Computed edits to a small helical binder for a MarR family transcriptional regulator

The target is a MarR family transcriptional regulator from Hyphomicrobiales, with this sequence: MRSEDMKRTMTPGGEAAGKLIYEVLRLHGRLIAAGDALMADLGLSSARWQVLGTVAASGRPLTVPDLSRILGQSRQSLQRLVNEMVGDGLLRFTDNPGHRRSPFVEPTEAGRLLHVEVEARRIPWTEGIASRLGDVDTLAAVRTLARLRAVLERG
The binder is a minibinder of 69 residues, and the walk-through starts from this parent sequence: MSEAKKELKELEAEIYKASGSLSPKDRERLKKMIVRHYKNNSDNPEYLLKYFKKYLEVLLEAKEREKEE

This is the structural model for those sequences.
Amino acid sequence: MRSEDMKRTMTPGGEAAGKLIYEVLRLHGRLIAAGDALMADLGLSSARWQVLGTVAASGRPLTVPDLSRILGQSRQSLQRLVNEMVGDGLLRFTDNPGHRRSPFVEPTEAGRLLHVEVEARRIPWTEGIASRLGDVDTLAAVRTLARLRAVLERG
Amino acid sequence: MSEAKKELKELEAEIYKASGSLSPKDRERLKKMIVRHYKNNSDNPEYLLKYFKKYLEVLLEAKEREKEE
Repeated sequence: MRSEDMKRTMTPGGEAAGKLIYEVLRLHGRLIAAGDALMADLGLSSARWQVLGTVAASGRPLTVPDLSRILGQSRQSLQRLVNEMVGDGLLRFTDNPGHRRSPFVEPTEAGRLLHVEVEARRIPWTEGIASRLGDVDTLAAVRTLARLRAVLERG
Repeated sequence: MSEAKKELKELEAEIYKASGSLSPKDRERLKKMIVRHYKNNSDNPEYLLKYFKKYLEVLLEAKEREKEE
């Protein structure tokens, strides 16, 4: 098989990678909808839940650019979301002496309490998913998805 | 009353006592979260203890930060 033919011919590995990518894209919408439903009475969308969890669980101060890298979302979208959550009293900005134009984002006391509740709901939800998945090698899937993410981050 | 149920009542009282720094809106949200936990987990007091201890930890840490100011 010539070099040019290799570029135009999909191998079994290429086909499998394509199927994996499409499944992730389809799954994303379902996961967002499930997360929205899980937190609906708390007024906390899936996007806000992810930001809150990331800043609350972090062992170090995070900026909006940090959140963009961690969550894989645009800086502009996350800045708008963080501003809204600050206005709602769930997050606050704190001084970043190393980069004044990128303040740190921290949870408030109310944000920390809400995160405890998010954890309280997330655990039974994931346990229910695990039960319904049955005897599936979920950790192998996690490893494959993490490797895909790393490939995409390198370009 | 079981030992776990006695501990839950004591933790709940401590949580509300420590919540004085919260705004009225945030105190009401906390109360709703606690009520929901009782409704959804009445048969699992160890689960309730776990999360009530976490709520109290958050509130006590906030009081320590206020003292440092």
Every structure and every outcome described here was computed, not measured, so all statements about binding are predictions.

The first round made two swaps, S21T and L59Q. Binding after S21T and L59Q was predicted to be much weaker, so the parent sequence stayed as it was. In the parent, the binder's Ser21, at the end of helix 1, hydrogen-bonded to the target's Glu109, and Leu59 in helix 3 packed against the target's Glu109 and Leu113. The model of the variant was too uncertain to show what replaced these contacts. A likely factor is that Gln59 put a polar side chain where a greasy one had met Leu113.

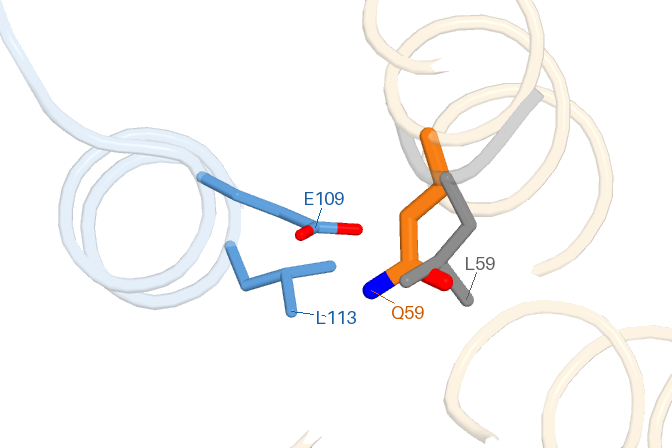
L59Q laid onto the earlier design's pose, with the old side chain in gray, the new one in orange and the target's Glu109 and Leu113 in blue. Each close-up shows one of several predicted models, with close polar atoms joined by dashes; some don't hold up in repeat predictions, and the text doesn't count them.

The second round combined S21E, R36E and K54L. For the binder carrying S21E, R36E and K54L, the association with the target was predicted to be disfavored relative to the parent sequence, which was kept. The binder's Arg36, in helix 2, had formed a salt bridge with the target's Glu117, while Lys54 in helix 3 had packed on Val116. No reliable pose emerged for the variant. Charge offers a plausible reason: Glu21 and Glu36 would each bring a negative side chain towards a negative target residue, Glu109 and Glu117 respectively.

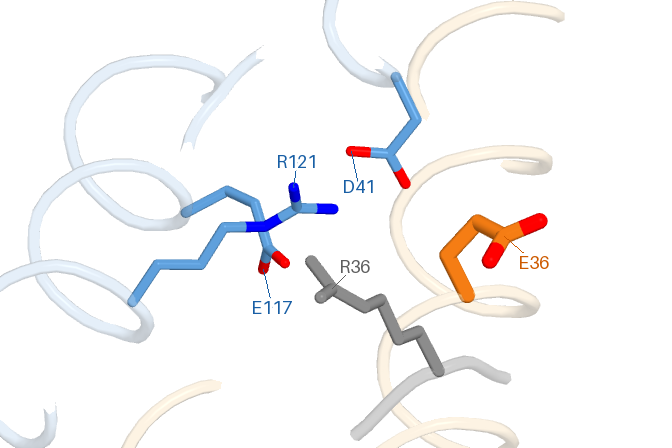
R36E beside the target's Asp41, Glu117 and Arg121.

Round three tried L22W and Y55L. Swap in L22W and Y55L, and the binder was predicted to end up a much weaker binder; the parent sequence was unchanged. Leu22, in the loop after helix 1, had packed on the target's Glu109 and Leu113. Tyr55, in helix 3, had packed on Leu113 and Val116 and hydrogen-bonded to Glu117. The variant's contacts could not be read with confidence. Trp is far bulkier than Leu, and may not have fitted the space at position 22, but the two swaps were not separated.

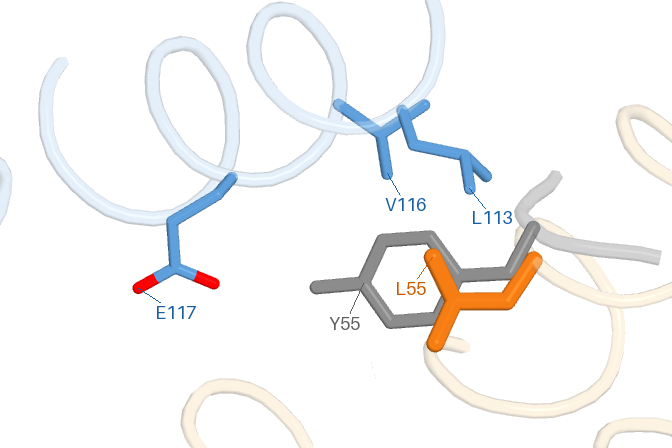
Y55L beside the target's Leu113, Val116 and Glu117.

Round four brought H37Q, Y51V and Y55F together. Binding to the target under H37Q, Y51V and Y55F was predicted to be greatly improved, and all three swaps entered the parent sequence. Gln37 kept the hydrogen bond to the target's Glu117 that His37 had made. Val51 touched Val116 and Ala120 only lightly, where Tyr51 had packed on both. Phe55 gave up Tyr55's hydrogen bond to Glu117 but packed on that residue as well as on Leu113 and Val116. Elsewhere, Arg29 now packed on Ala110, while Ser21 lost its hydrogen bond to Glu109. These mixed changes do not explain so large a gain, nor show which swap mattered most.

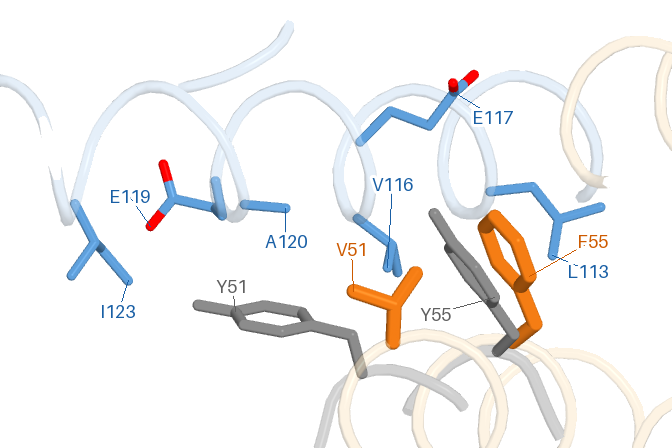
Y55F and Y51V beside the target's Leu113, Val116, Glu117, Glu119, Ala120 and Ile123.

Round five tested R29I with Q37R. After R29I and Q37R, the binder was predicted to hold on to the target far more loosely than the parent sequence did, and neither swap was kept. In the parent, the side chain of the binder's Arg29, in helix 2, hydrogen-bonded to the backbone of the target's Asp88 and packed on Ala110. The new pose was not dependable. Ile cannot form a side-chain hydrogen bond, which may be part of the cost.

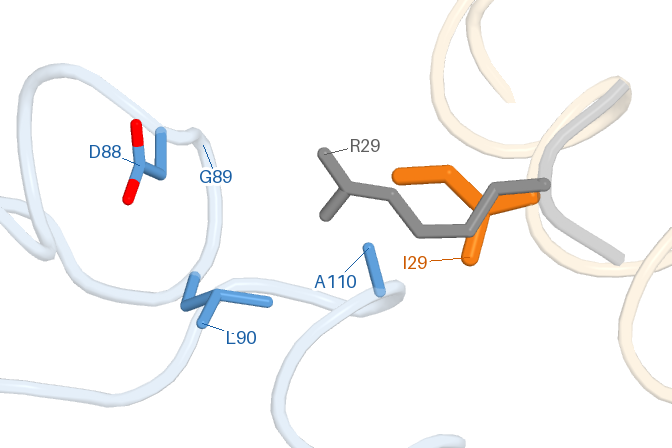
R29I beside the target's Asp88, Gly89, Leu90 and Ala110.

Round six changed three helix 3 residues: V58I, L59W and R65K. Scoring V58I, L59W and R65K suggested much poorer predicted binding to the target, so the parent sequence stood. Here the whole pose shifted. Ile58 kept its contact with the target's Arg112 but exchanged Leu113 for His115 and Val116. Trp59 left Leu113, packed on Arg112 and Val116, and hydrogen-bonded to Glu109. Arg29 gained a salt bridge with Glu117 but lost its contacts with Asp88 and Ala110. The added bulk at 58 and 59 probably could not be absorbed without moving the binder.

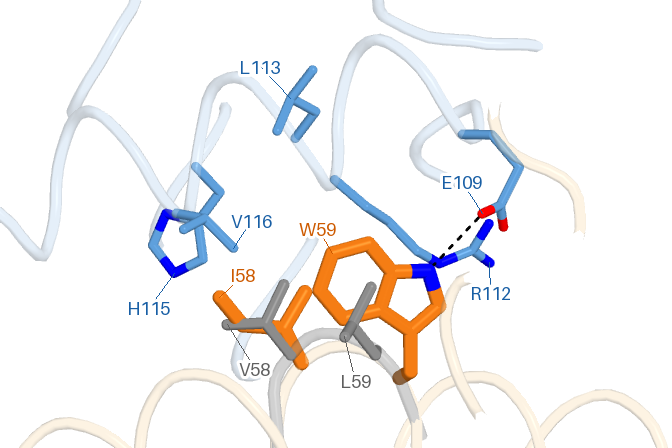
V58I and L59W, with the old binder laid onto the new pose, beside the target's Glu109, Arg112, Leu113, His115 and Val116.

Round seven paired Q37N with F55H. Binding after Q37N and F55H was predicted to be much weaker, and the parent sequence was retained. Yet Asn37 still hydrogen-bonded to the target's Glu117, and His55 kept all of Phe55's packing while its side chain added a hydrogen bond to the backbone of Leu113. Two contacts did vanish in helix 2: Leu30 with Leu113, and Arg36 with Leu42. They seem too modest to account for the large drop, which the contacts leave unexplained.

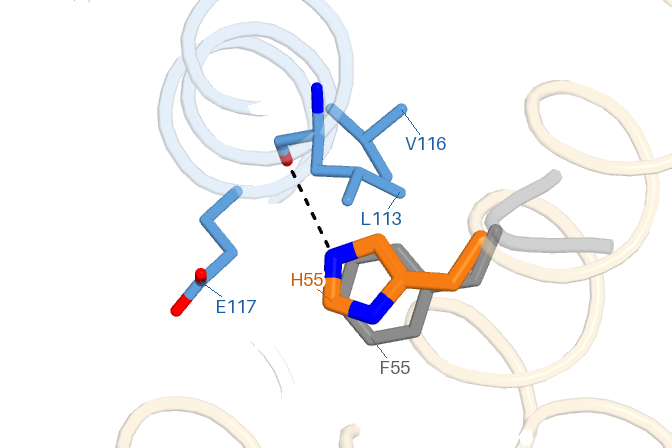
F55H beside the target's Leu113, Val116 and Glu117.

Round eight introduced L59Y and A62N. For the binder carrying L59Y and A62N, the association with the target was predicted to be strongly disfavored relative to the parent sequence, which did not change. Leu59 had packed on the target's Leu113, and Ala62, one turn further along helix 3, on Glu109. The replacement contacts could not be trusted. Both new side chains are larger and more polar than the old ones, a poor match, perhaps, for a close nonpolar contact.

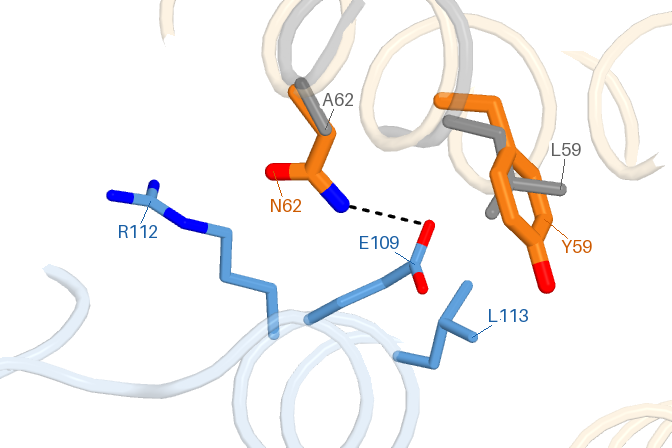
A62N and L59Y beside the target's Glu109, Arg112 and Leu113.

Round nine joined R29Q, Q37L and A62V. Swap in R29Q, Q37L and A62V, and the binder was predicted to end up a weaker binder; the parent sequence carried on. Gln29 had no steady contact with the target, so Arg29's links to Asp88 and Ala110 were gone. Leu37 packed on Glu117 but could not hydrogen-bond to it. Val62 still packed on Glu109, and the binder's Glu61 gained a salt bridge with Arg112. The lost polar contacts probably outweighed that gain.

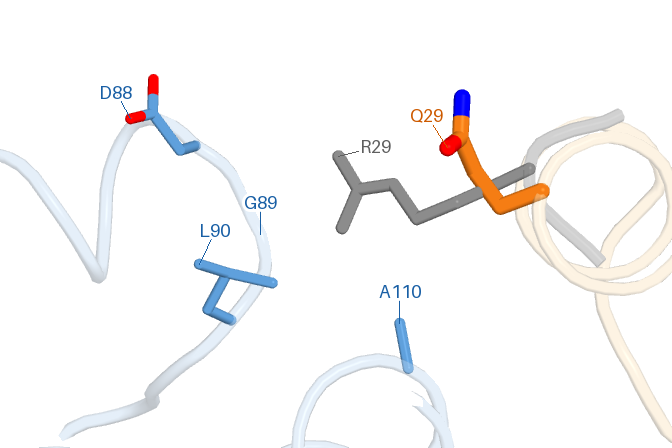
R29Q beside the target's Asp88, Gly89, Leu90 and Ala110.

Round ten put V51K beside F55W. Binding to the target under V51K and F55W was predicted to be badly impaired, and both swaps were dropped. Val51 had lightly touched the target's Val116 and Ala120, and Phe55 had packed on Leu113, Val116 and Glu117. No trustworthy pose was available for the pair. Lys51 would set a positive charge against two nonpolar residues, which may have counted against it.

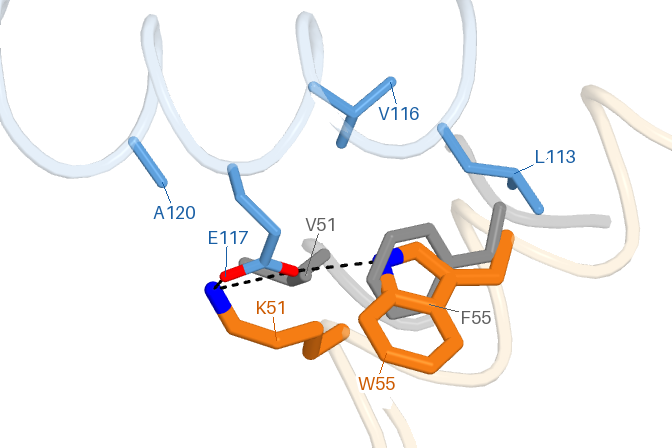
F55W and V51K beside the target's Leu113, Val116, Glu117 and Ala120.

Round eleven combined F55H and L59Y, each seen before with a different partner. After F55H and L59Y, the binder was predicted to hold on to the target far more loosely than the parent sequence did, so Phe55 and Leu59 remained. Both had packed on the target's Leu113. The variant's pose was again unclear, but both swaps put more polar side chains against that leucine, a plausible drawback.

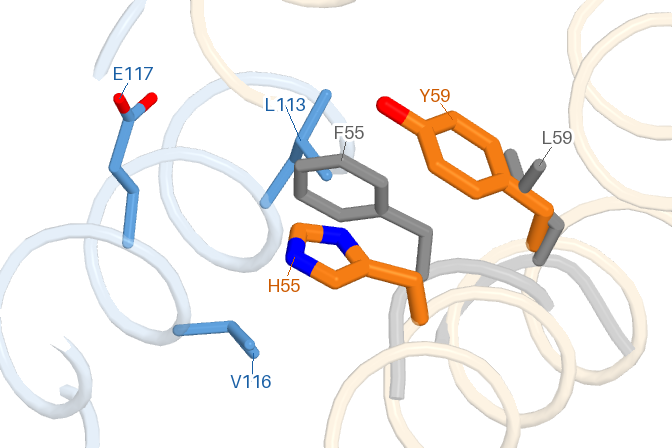
F55H and L59Y beside the target's Leu113, Val116 and Glu117.

Round twelve made two swaps to leucine, R29L and V58L. Scoring R29L and V58L suggested much poorer predicted binding to the target, and the parent sequence was untouched. Leu29 still packed on the target's Ala110 but lost the hydrogen bond to the backbone of Asp88. Leu58 kept Arg112 and Leu113 and added Val116, while neighboring Leu59 lost Leu113. The binder's Asn40 gained a hydrogen bond to Asp41. The extra size at 58 may have displaced Leu59, though the two swaps cannot be untangled.

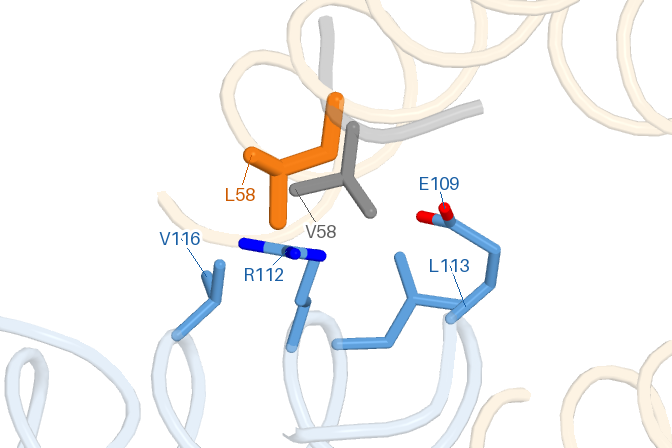
V58L beside the target's Glu109, Arg112, Leu113 and Val116.

Round thirteen tried Y47W, F55Y and R65L. Binding after Y47W, F55Y and R65L was predicted to be much weaker, leaving the parent sequence in place. Tyr47, at the start of helix 3, had packed on the target's Ala120 and hydrogen-bonded to its backbone. Trp47 kept the packing and reached Ile123 and Pro124, but lost that hydrogen bond. Tyr55 no longer packed on Glu117, and Leu65 made no steady contact. Greater surface contact by Trp47 evidently did not compensate in the prediction.

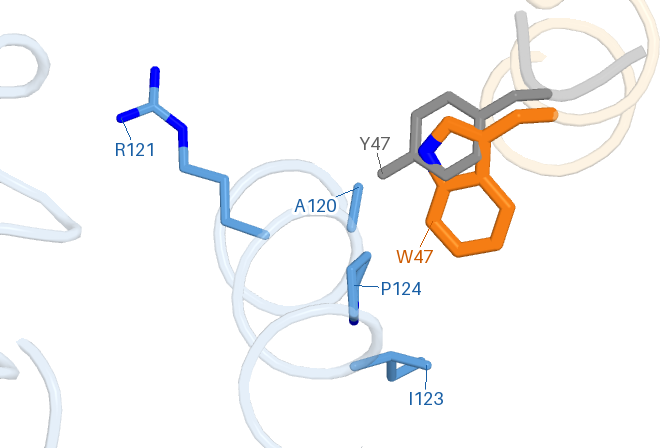
Y47W beside the target's Ala120, Arg121, Ile123 and Pro124.

Round fourteen tested K54G and F55Q. For the binder carrying K54G and F55Q, the association with the target was predicted to be favored over the parent sequence, and both swaps were carried forward. Gly54 only grazed the target's Val116, where Lys54 had packed. Gln55 kept Leu113 and Val116, and its side chain hydrogen-bonded to the backbone of Leu113. Elsewhere, Tyr47 gained a hydrogen bond to Glu117 and Asn40 one to Asp41, while Arg29 lost its hydrogen bond to Asp88. The new polar contacts may have helped, but the round does not divide the credit.

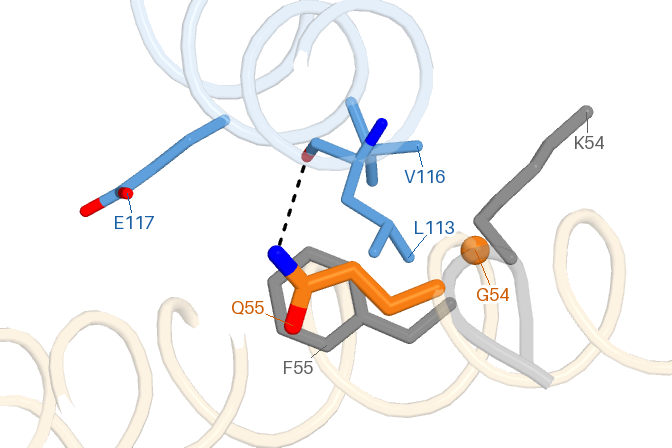
F55Q and K54G beside the target's Leu113, Val116 and Glu117.

Round fifteen paired E28K with Q55F. Swap in E28K and Q55F, and the binder was predicted to end up binding much like the parent sequence, which was kept. Residue 28 had no steady contact with the target before or after. Phe55 recovered its packing on Glu117 and lost the hydrogen bond to Leu113's backbone; Arg29 regained Asp88, while Tyr47 lost Glu117. One set of contacts seems to have been traded for another of similar worth.

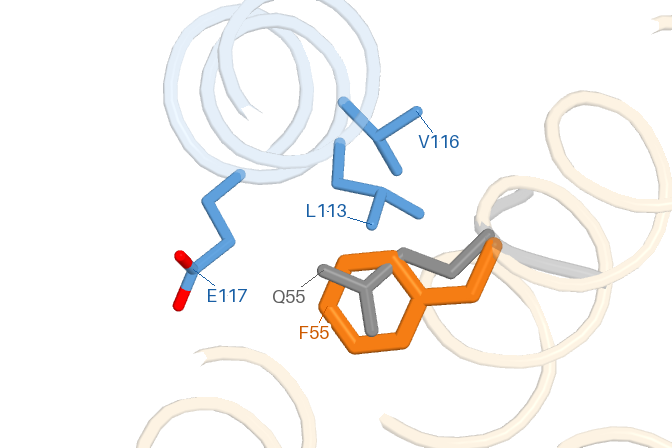
Q55F beside the target's Leu113, Val116 and Glu117.

Round sixteen made Y47K and E68A. Binding to the target under Y47K and E68A was predicted to be impaired, so Tyr47 and Glu68 stayed. Tyr47 had hydrogen-bonded to the target's Glu117 and Arg121 and packed on both, as well as on Ala120. Lys47 kept only Ala120. Residue 68 made no steady contact either way, so the losses at 47 are the likelier cause.

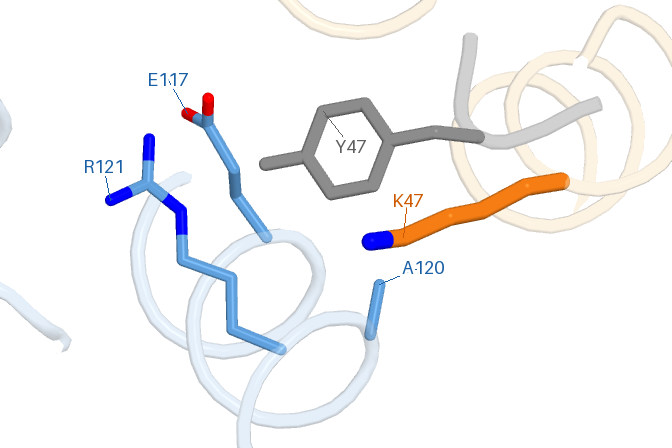
Y47K beside the target's Glu117, Ala120 and Arg121.

Round seventeen tried M33R and V51D. After M33R and V51D, the binder was predicted to hold on to the target far more loosely than the parent sequence did, and neither was adopted. Met33, in the middle of helix 2, had packed on the target's Ala110, Leu113 and Leu114; Val51 had packed on Glu117. The new contacts could not be resolved. Arg33 would press a charge into a largely nonpolar patch, a probable penalty.

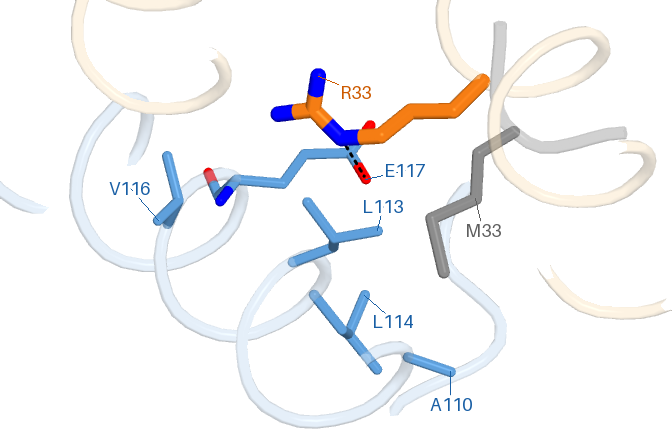
M33R beside the target's Ala110, Leu113, Leu114, Val116 and Glu117.

The best design overall was therefore the one from round fourteen, which carries H37Q, Y51V, K54G and Y55Q relative to the start and was predicted to bind far better: MSEAKKELKELEAEIYKASGSLSPKDRERLKKMIVRQYKNNSDNPEYLLKVFKGQLEVLLEAKEREKEE

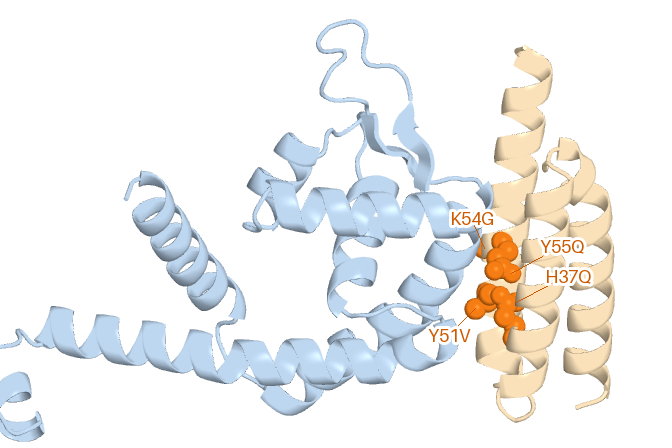
The whole final complex, with the target in pale blue, the binder in pale orange and the side chains that differ from the start as orange spheres.

What this target wants, as far as the predictions go, is a nonpolar core with polar contacts around it. The core faces the target's Ala110, Leu113 and Leu114. There the predictions favor Met33, Val58 and Leu59 on the binder: charge at 33, larger side chains at 58, and Gln, Trp or Tyr at 59 all came with large losses, though always alongside other swaps. Ala62, close to Glu109, is best kept small.

Around the core, Arg36 suits the negative Glu117, and Tyr47 can both pack and hydrogen-bond near Glu117, Ala120 and Arg121. Gln37 was favored over Arg, Asn and Leu in the combinations tried. Arg29 is also worth keeping, although its hydrogen bond to Asp88 is absent from the best design. At 51, the modest Val fared better than Lys or Asp. Position 55 accepted Phe or Gln about equally once Gly54 was present, whereas His, Trp and Leu appeared only in losing combinations. The predictions advise against negative charge facing Glu109 or Glu117, and against bulk or charge forced into the core. Since most swaps were tested together, each of these preferences remains provisional.